Researcher: An isoleucine on one of the target's helices sits in the middle of this site. The target is a response regulatory domain-containing protein from unclassified Candidatus Omnitrophota, possibly just one domain of it.

Its sequence is: MAKRILVIDDSRLNLGIISQALSQAGFEVATANNGNEGLEKFKKEKIDLVILDLILPGLDGFGFLQICKNDPLIKHIPVIVLTGRDSLEEIEKTKRLGALECFVKHRMPPNKIKDYIKSYFNQWK

The starting design, a 94-residue minibinder, is: MKFRKIEASNKSKNVQLLYKFLEKFEKESEKDVKLELFVSEEGPPYTLLVLIRDRKTGEVLDFAELEIEGGIGIDDVYDIAWIAALALERVKNQ

This is the structural model for those sequences.
């Protein structure tokens, strides 16, 4: 049964690239280009994992994390943060808010993201 | 290190897909840029290189690179496109 990944990133280029990479690897992919759209899809669709950018218009990634991790219906679903900034403060904050992992985009290209997600789901079997 | 240009007319499906990403990047960029694909003549590992040039002056503004073990696989396409998009974002912010 295919896992469904929600990718939330306001960059159309990044969103397109990661979406195509994950689809090619056999995942179902939902996309959102802002935090509110992402939250709507997260609540309405059966999402197995979220990939979240911190810098988003409107509801930013920290706000998104806070909302979803205080929601008893979805807080158990893993959220992986991808950030463009190598900030220890931001990484620590995302982990305190309940993110599974926080990665820096330039160190975590789609092939590595794909492998991480595959390994994560295999561990749960 | 010597590099060979990989032309957009290349018959490889993976090269064609990569150039579709690069052309989209050019179209969506506010700065008038040209993105071109190169591979090192020496290897393995080979260096896959995307140069970002100012289209009017020819100046190299930034670049993306990725080590590959042989030919360009589908995962290499997504990875180098991702790195190139990040490099283009740096160019935009300068």
């Amino acid at each position: 049964m295919a896992k469904r990944i929600l990718v939330i990133d306001d960059s159309r280029l990044n969103l397109g690239i990661i979406s195509q990479a994950l689809s090619q690897a056999g995942f179902e992919v939902a996309t959102a280009n802002n935090g509110n759209e992402g939250l709507e899809k997260f609540k309405k669709e059966k999402i197995d994992l979220v990939i979240l950018d911190l810098i988003l218009p409107g509801l930013d990634g920290f706000g998104f994390l806070q909302i979803c991790k205080n929601d008893p219906l979805i807080k158990h679903i893993p959220v992986i943060v991808l950030t463009g900034r190598d900030s220890l403060e931001e990484i620590e904050k995302t982990k305190r808010l309940g993110a599974l992992e926080c990665f820096v985009k330039h160190r975590m290209p789609p092939n590595k993201i794909k492998d991480y997600i595959k390994s994560y789901f295999n561990q749960w079997k | 290190m010597k590099f060979r240009k990989i032309e957009a007319s290349n018959k490889s499906k993976n090269v064609q897909l990569l150039y579709k990403f690069l052309e989209k990047f050019e179209k969506e960029s506010e700065k008038d840029v040209k993105l071109e694909l190169f591979v090192s003549e020496e290897g393995p590992p080979y260096t896959l290189l995307v140069l970002i040039r100012d289209r009017k002056t020819g100046e190299v503004l930034d670049f993306a690179e990725l080590e590959i073990e042989g030919g360009i696989g589908i995962d290499d396409v997504y990875d180098i496109a991702w790195i190139a998009a990040l490099a283009l974002e740096r160019v935009k912010n300068q």

Modeller: That isoleucine is target Ile17, and the binder faces it with two helices. All structures and binding effects here are computed, not measured in a laboratory.

Researcher: Binder Ala81, on the second helix, rests against target Ile17. Say whether Ala81→Val raises predicted binding.

Modeller: It doesn't; it lowers it sharply, leaving no reliable pose. A branched side chain probably lacks room there.

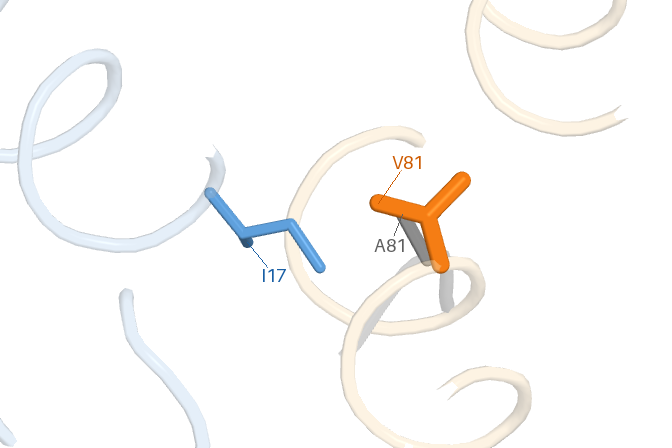
Ala81→Val beside target Ile17, with the old side chain gray, the new one orange and target residues blue. Throughout, dashed lines are the polar contacts of just the one model drawn; the text follows the consensus of the predictions, so the two can differ.

Researcher: Binder Phe25 touches target Leu13 and Ile17, while binder Leu86 touches target Lys105 and His106. Could you estimate whether Phe25→Val + Leu86→Tyr strengthens, weakens or preserves binding?

Modeller: Weakens, by this estimate. The complex cannot be placed confidently, so lost bulk at 25 and added bulk at 86 both remain suspects.

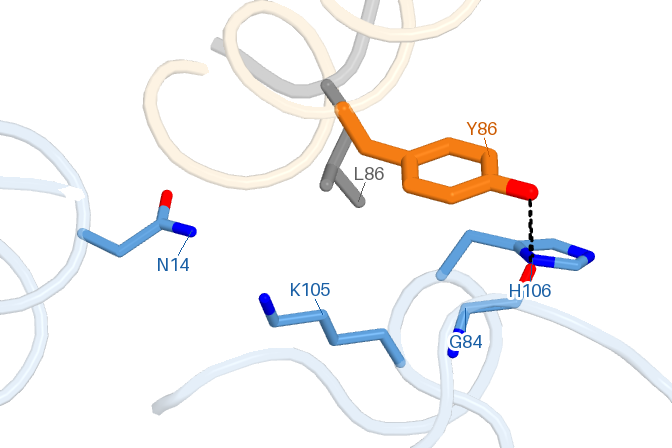
Leu86→Tyr with target Asn14, Lys105 and His106.

Researcher: Binder Trp82 lies among target Asn14, Ile17, Leu82, Lys105, Pro109 and Pro110, hydrogen-bonding to the Lys105 backbone. Does Trp82→Phe sacrifice binding strength?

Modeller: Yes, predicted strength falls steeply, and no dependable pose emerges. Phenylalanine is smaller and lacks the indole NH, so it probably loses both packing and the hydrogen bond.

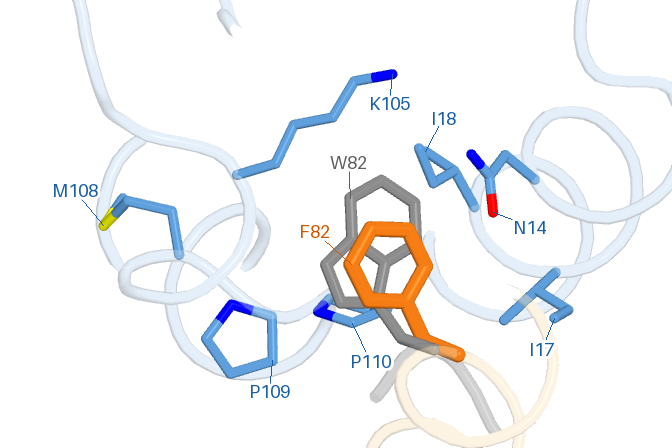
Trp82→Phe among target Asn14, Ile17, Lys105 and Pro110.

Researcher: On the binder's first helix, Leu17 grazes target Gln20 and Lys24 leans on target Leu13. What does Leu17→Lys + Lys24→Glu do to affinity?

Modeller: Raises it, in the prediction, so this variant becomes the working design. Binder Lys17 hydrogen-bonds to target Gln20. Binder Glu24 only brushes target Leu13, which binder Glu28 now packs against. The new bond may help, as may an acid near target Arg12, but their effects cannot be separated.

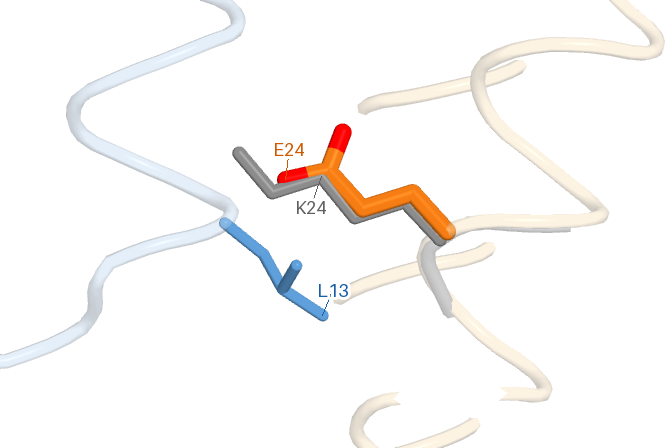
Lys24→Glu beside target Leu13.

Researcher: Binder Ile74 has no steady contact, and binder Ala85 touches target Leu13. Say whether Ile74→Asp + Ala85→Lys raises predicted binding.

Modeller: It doesn't; it lowers it. Binder Asp74 and Tyr78 gain hydrogen bonds to target Gln24, and binder Lys85 still touches target Leu13. However, binder Lys17 loses its bond and Ala81 leaves target Ile17, suggesting that the binder sits differently.

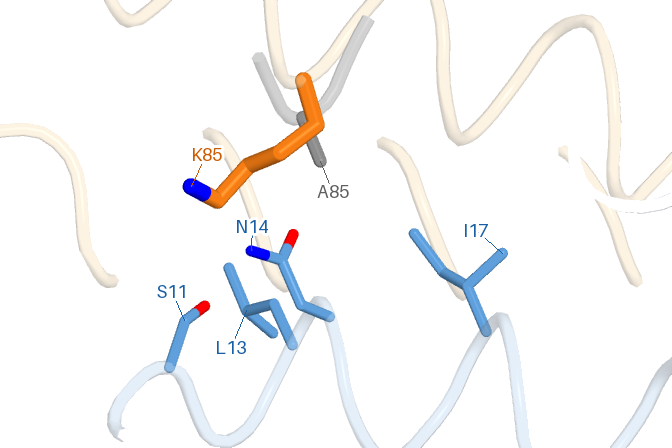
Ala85→Lys near target Leu13, Asn14 and Ile17.

Researcher: Binder Phe25 covers target Leu13 and Ile17; binder Phe63, on a strand, has no lasting target contact. What is your best estimate for Phe25→Met + Phe63→His: stronger, weaker or preserved binding?

Modeller: Stronger, by this estimate, and both substitutions join the working design. Binder Met25 touches only target Leu13, and His63 still makes no steady contact. The contacts don't explain the gain.

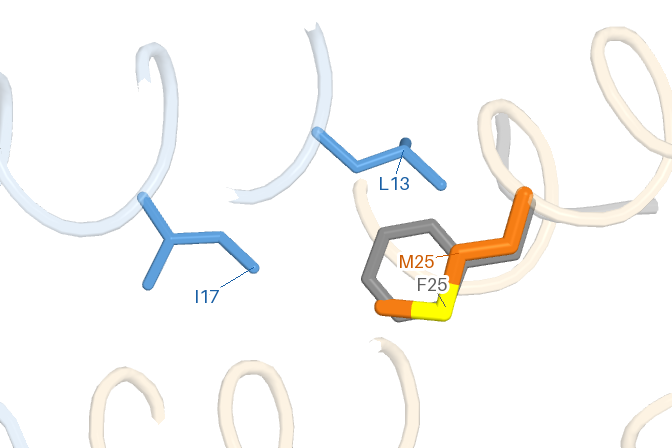
Phe25→Met beside target Leu13 and Ile17.

Researcher: Binder Glu28 lies against target Leu13, and binder Leu86 against target Lys105 and His106. Does Glu28→Lys + Leu86→Val sacrifice strength?

Modeller: Yes, modelled strength drops. Both replacements keep those contacts, but binder Phe21 loses target Gln20 and binder Tyr78 loses target Gln24, despite new packing elsewhere. Lysine may be repelled by target Arg12, or valine may fit less well.

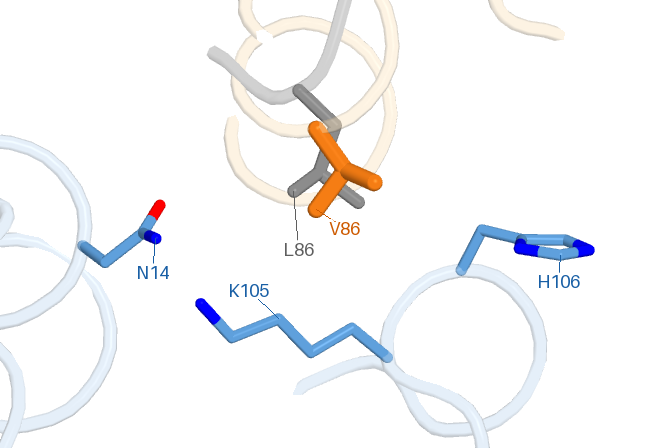
Leu86→Val with target Asn14, Lys105 and His106.

Researcher: What does Ala81→Leu, at the binder's contact with target Ile17, do to affinity?

Modeller: Lowers it greatly, as computed. Leucine still touches that isoleucine, but binder Phe21 loses target Ile17 and Gln20, and binder Lys17 loses its hydrogen bond. The extra bulk seems to push the first helix away.

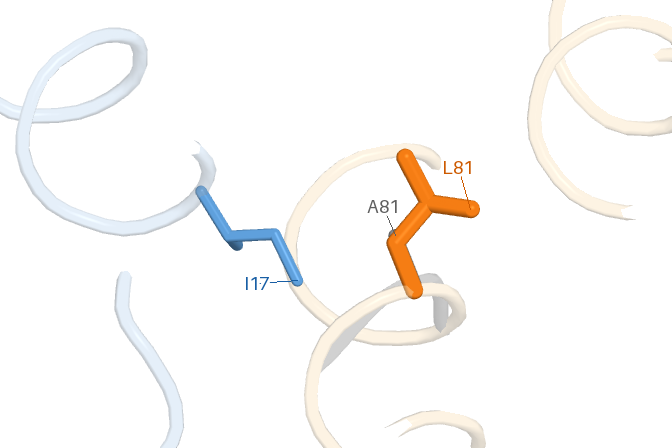
Ala81→Leu against target Ile17.

Researcher: Binder Trp82 keeps its original contacts and now also reaches target Ile18. Say whether Trp82→Tyr raises predicted binding.

Modeller: It doesn't; it lowers it. Tyrosine retains much of the packing but loses target Leu82 and Lys105, including the backbone bond. A single ring apparently cannot span this pocket as indole does.

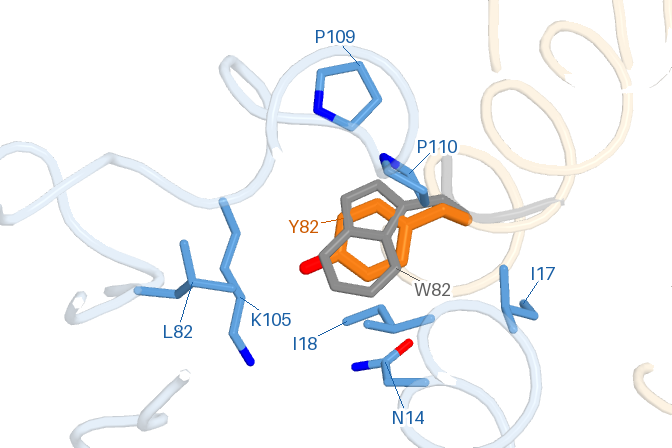
Trp82→Tyr among target Asn14, Ile17, Leu82 and Lys105.

Researcher: Binder Met25 touches target Leu13, and binder Ile74 skims target Gln24. Would you estimate that Met25→Phe + Ile74→Asp strengthens, weakens or preserves binding?

Modeller: Weakens, by this estimate. Binder Phe25 regains target Ile17, Asp74 hardly meets target Gln24, and binder Glu24 forms a salt bridge with target Arg12. Yet binder Lys17 loses its hydrogen bond, as in the other Asp74 variant. That casts suspicion on the aspartate without isolating it.

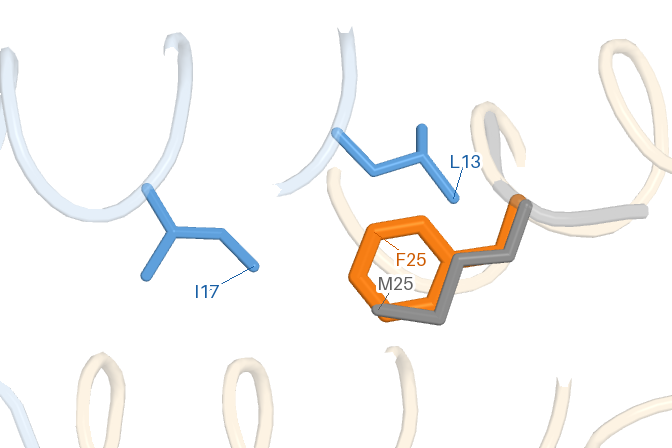
Met25→Phe beside target Leu13 and Ile17.

Researcher: Binder Glu24 rests on target Leu13, and binder Trp82 fills its pocket beside target Lys105. Does Glu24→Asp + Trp82→Gln sacrifice strength?

Modeller: Yes, the predicted loss is large, with no trustworthy pose. Given the other substitutions at 82, removing the indole is the likelier cause, though the shorter acid may contribute.

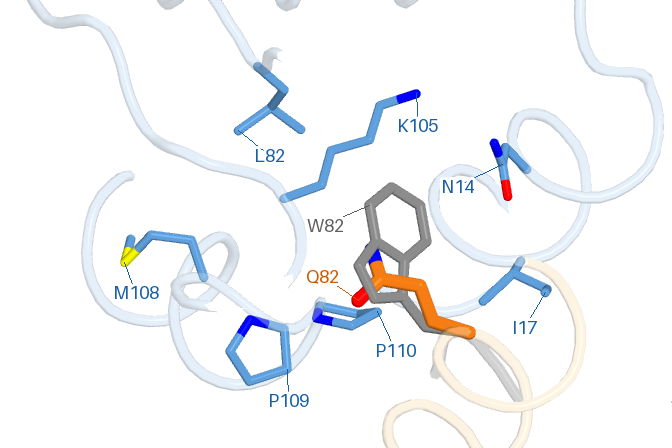
Trp82→Gln among target Asn14, Ile17, Lys105 and Pro109.

Researcher: Binder Asp79 touches target Pro109 and Asn111, bonding to the latter's backbone, and binder Ala81 meets target Ile17. What does Asp79→Asn + Ala81→Gly do to affinity?

Modeller: Lowers it, in the model. Binder Asn79 keeps those contacts and adds another hydrogen bond to target Asn111, but Gly81 scarcely reaches target Ile17. Glycine may cost packing and helix stability, though the lost charge could also matter.

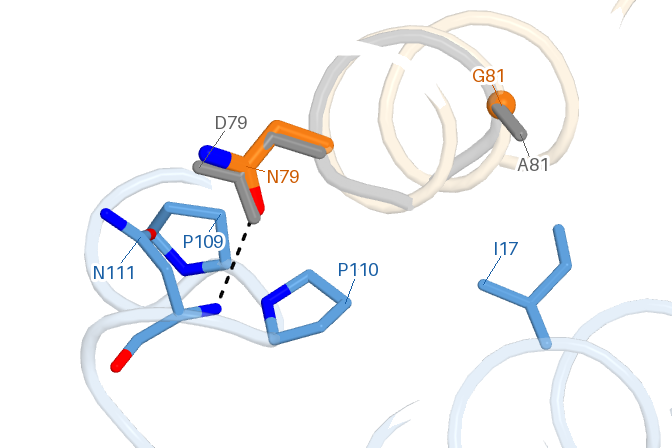
Asp79→Asn + Ala81→Gly with target Ile17, Pro109 and Asn111.

Researcher: Binder Glu24 and Ala81 contact target Leu13 and Ile17, respectively. Say whether Glu24→Leu + Ala81→Glu raises predicted binding.

Modeller: It doesn't; it lowers it severely. Binder Leu24 finds no steady partner, Glu81 lies against target Ile17, and binder Lys17 and Phe21 both lose target Gln20. A bulky acid on a hydrophobic side chain is plausibly the main problem.

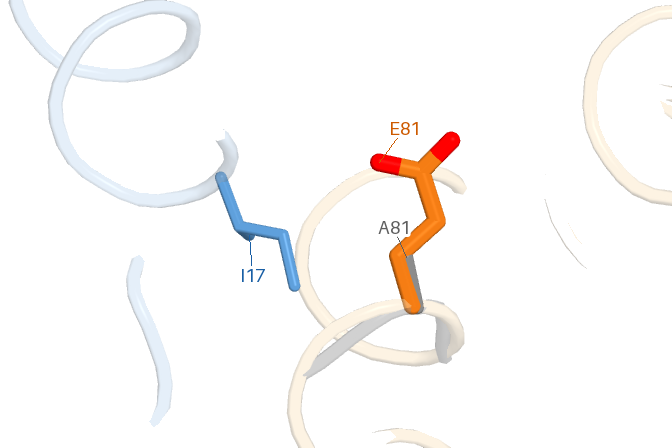
Ala81→Glu against target Ile17.

Researcher: Binder Trp82 reaches from target Ile17 across to Lys105. Could you estimate whether Trp82→Met strengthens, weakens or preserves binding?

Modeller: Weakens it greatly, by this estimate. Methionine keeps only target Asn14, Ile17 and Pro110, without the backbone bond. Being hydrophobic seems insufficient without the indole's breadth and donor.

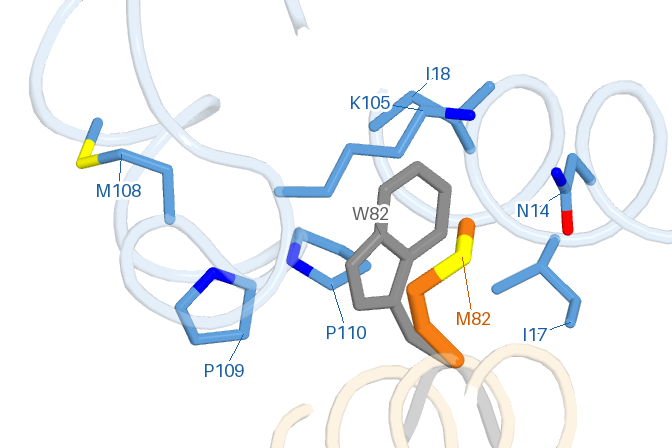
Trp82→Met among target Asn14, Ile17, Lys105 and Pro110.

Researcher: Binder Phe21 covers target Ile17 and Gln20; binder Tyr78 covers target Gln20, Ala21, Gln24 and Pro110. Does Phe21→Leu + Tyr78→Asn sacrifice strength?

Modeller: Yes, expected strength falls a long way. Binder Leu21 has no steady contact, while Asn78 just touches target Ala21 and hydrogen-bonds to target Gln24. Binder Lys17 and Glu24 lose their contacts too. One new bond probably cannot replace two rings' packing, though each ring's share is unknown.

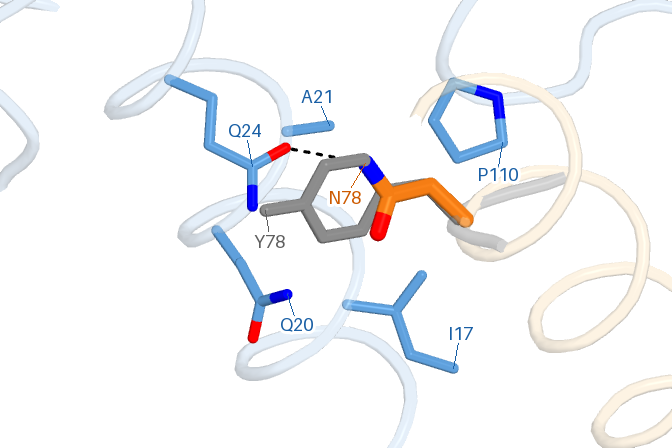
Tyr78→Asn near target Gln20, Ala21, Gln24 and Pro110.

Researcher: Binder Ala81 sits against target Ile17. What does Ala81→Met do to affinity?

Modeller: Lowers it sharply, as predicted here. Methionine touches the isoleucine, but binder Lys17 and Phe21 lose target Gln20, and binder Glu24 loses target Leu13. Even a flexible chain appears too big.

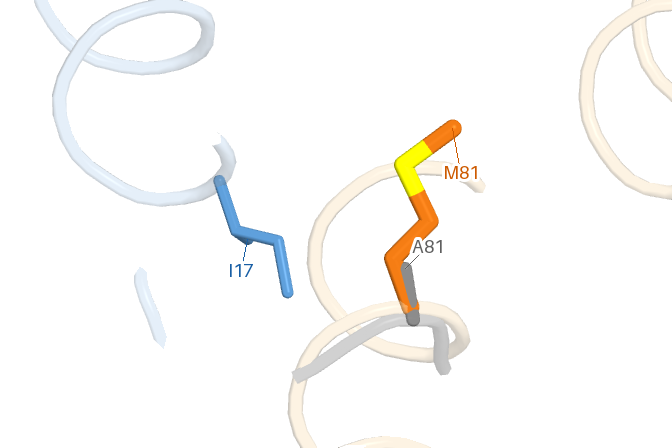
Ala81→Met against target Ile17.

Researcher: Binder Asp75 touches target Asn111 and forms a salt bridge with target Lys114. Say whether Asp75→Tyr raises predicted binding.

Modeller: It does, and the working design takes it on. Tyrosine packs against target Ala21, Gln24, Asn111 and Lys114, and hydrogen-bonds to the backbones of target Ala21 and Ala25. Binder Tyr78 also bonds to target Gln24, and binder Glu24 pairs with target Arg12. Bridging two target helices seems to outweigh the lost salt bridge.

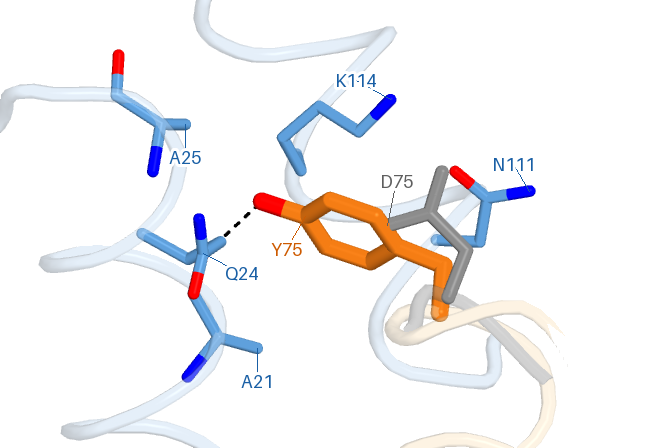
Asp75→Tyr among target Ala21, Gln24, Ala25, Asn111 and Lys114.

Researcher: Neither binder Ser12, in a loop, nor binder Val39, on a strand, steadily touches the target. What is your best estimate for Ser12→Asn + Val39→Lys: stronger, weaker or preserved binding?

Modeller: Preserved, by this estimate. Neither replacement engages the target, which probably explains it, and the working design stays unchanged.

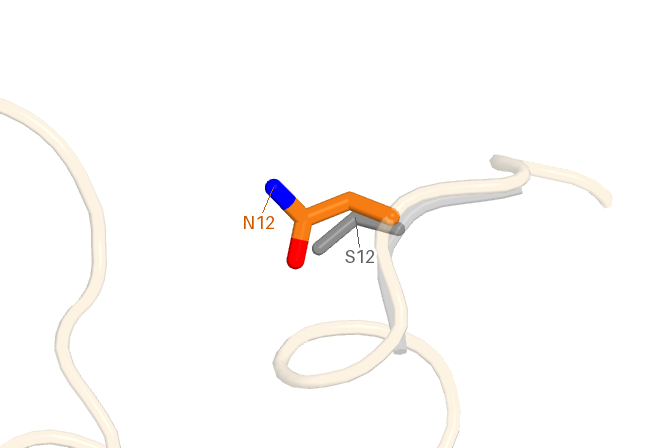
Ser12→Asn, with no target residue close enough to draw.

Researcher: Which design is best overall?

Modeller: The one carrying Leu17→Lys + Lys24→Glu + Phe25→Met + Phe63→His + Asp75→Tyr. It is predicted to bind far better than the start, with a confidently modelled interface.

Its sequence is: MKFRKIEASNKSKNVQKLYKFLEEMEKESEKDVKLELFVSEEGPPYTLLVLIRDRKTGEVLDHAELEIEGGIGIYDVYDIAWIAALALERVKNQ

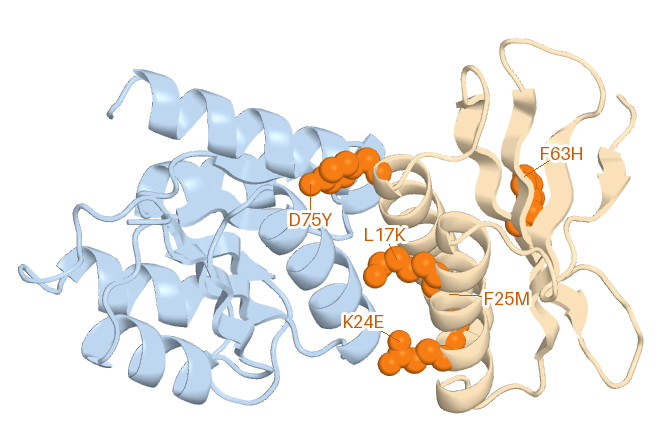
The final complex, target pale blue and binder pale orange, with side chains that differ from the start as orange spheres.

Researcher: What does this target want from a binder?

Modeller: The predictions favor a second helix with tryptophan at 82, filling the pocket and bonding to the target Lys105 backbone, and alanine at 81, fitting closely against target Ile17. Tyrosine at 75 adds packing and backbone hydrogen bonds.

Evidence from paired substitutions is less certain. It supports keeping binder Phe21 and Tyr78 over the target's Ile17-to-Gln24 stretch, Asp79 by target Asn111, and Leu86 by target Lys105 and His106. On the first helix, it favors lysine at 17 for target Gln20, methionine at 25 for target Leu13, and glutamates at 24 and 28 for target Arg12.

The predictions argue against enlarging binder Ala81, replacing Trp82, or adding a polar contact at the expense of the packing around target Ile17.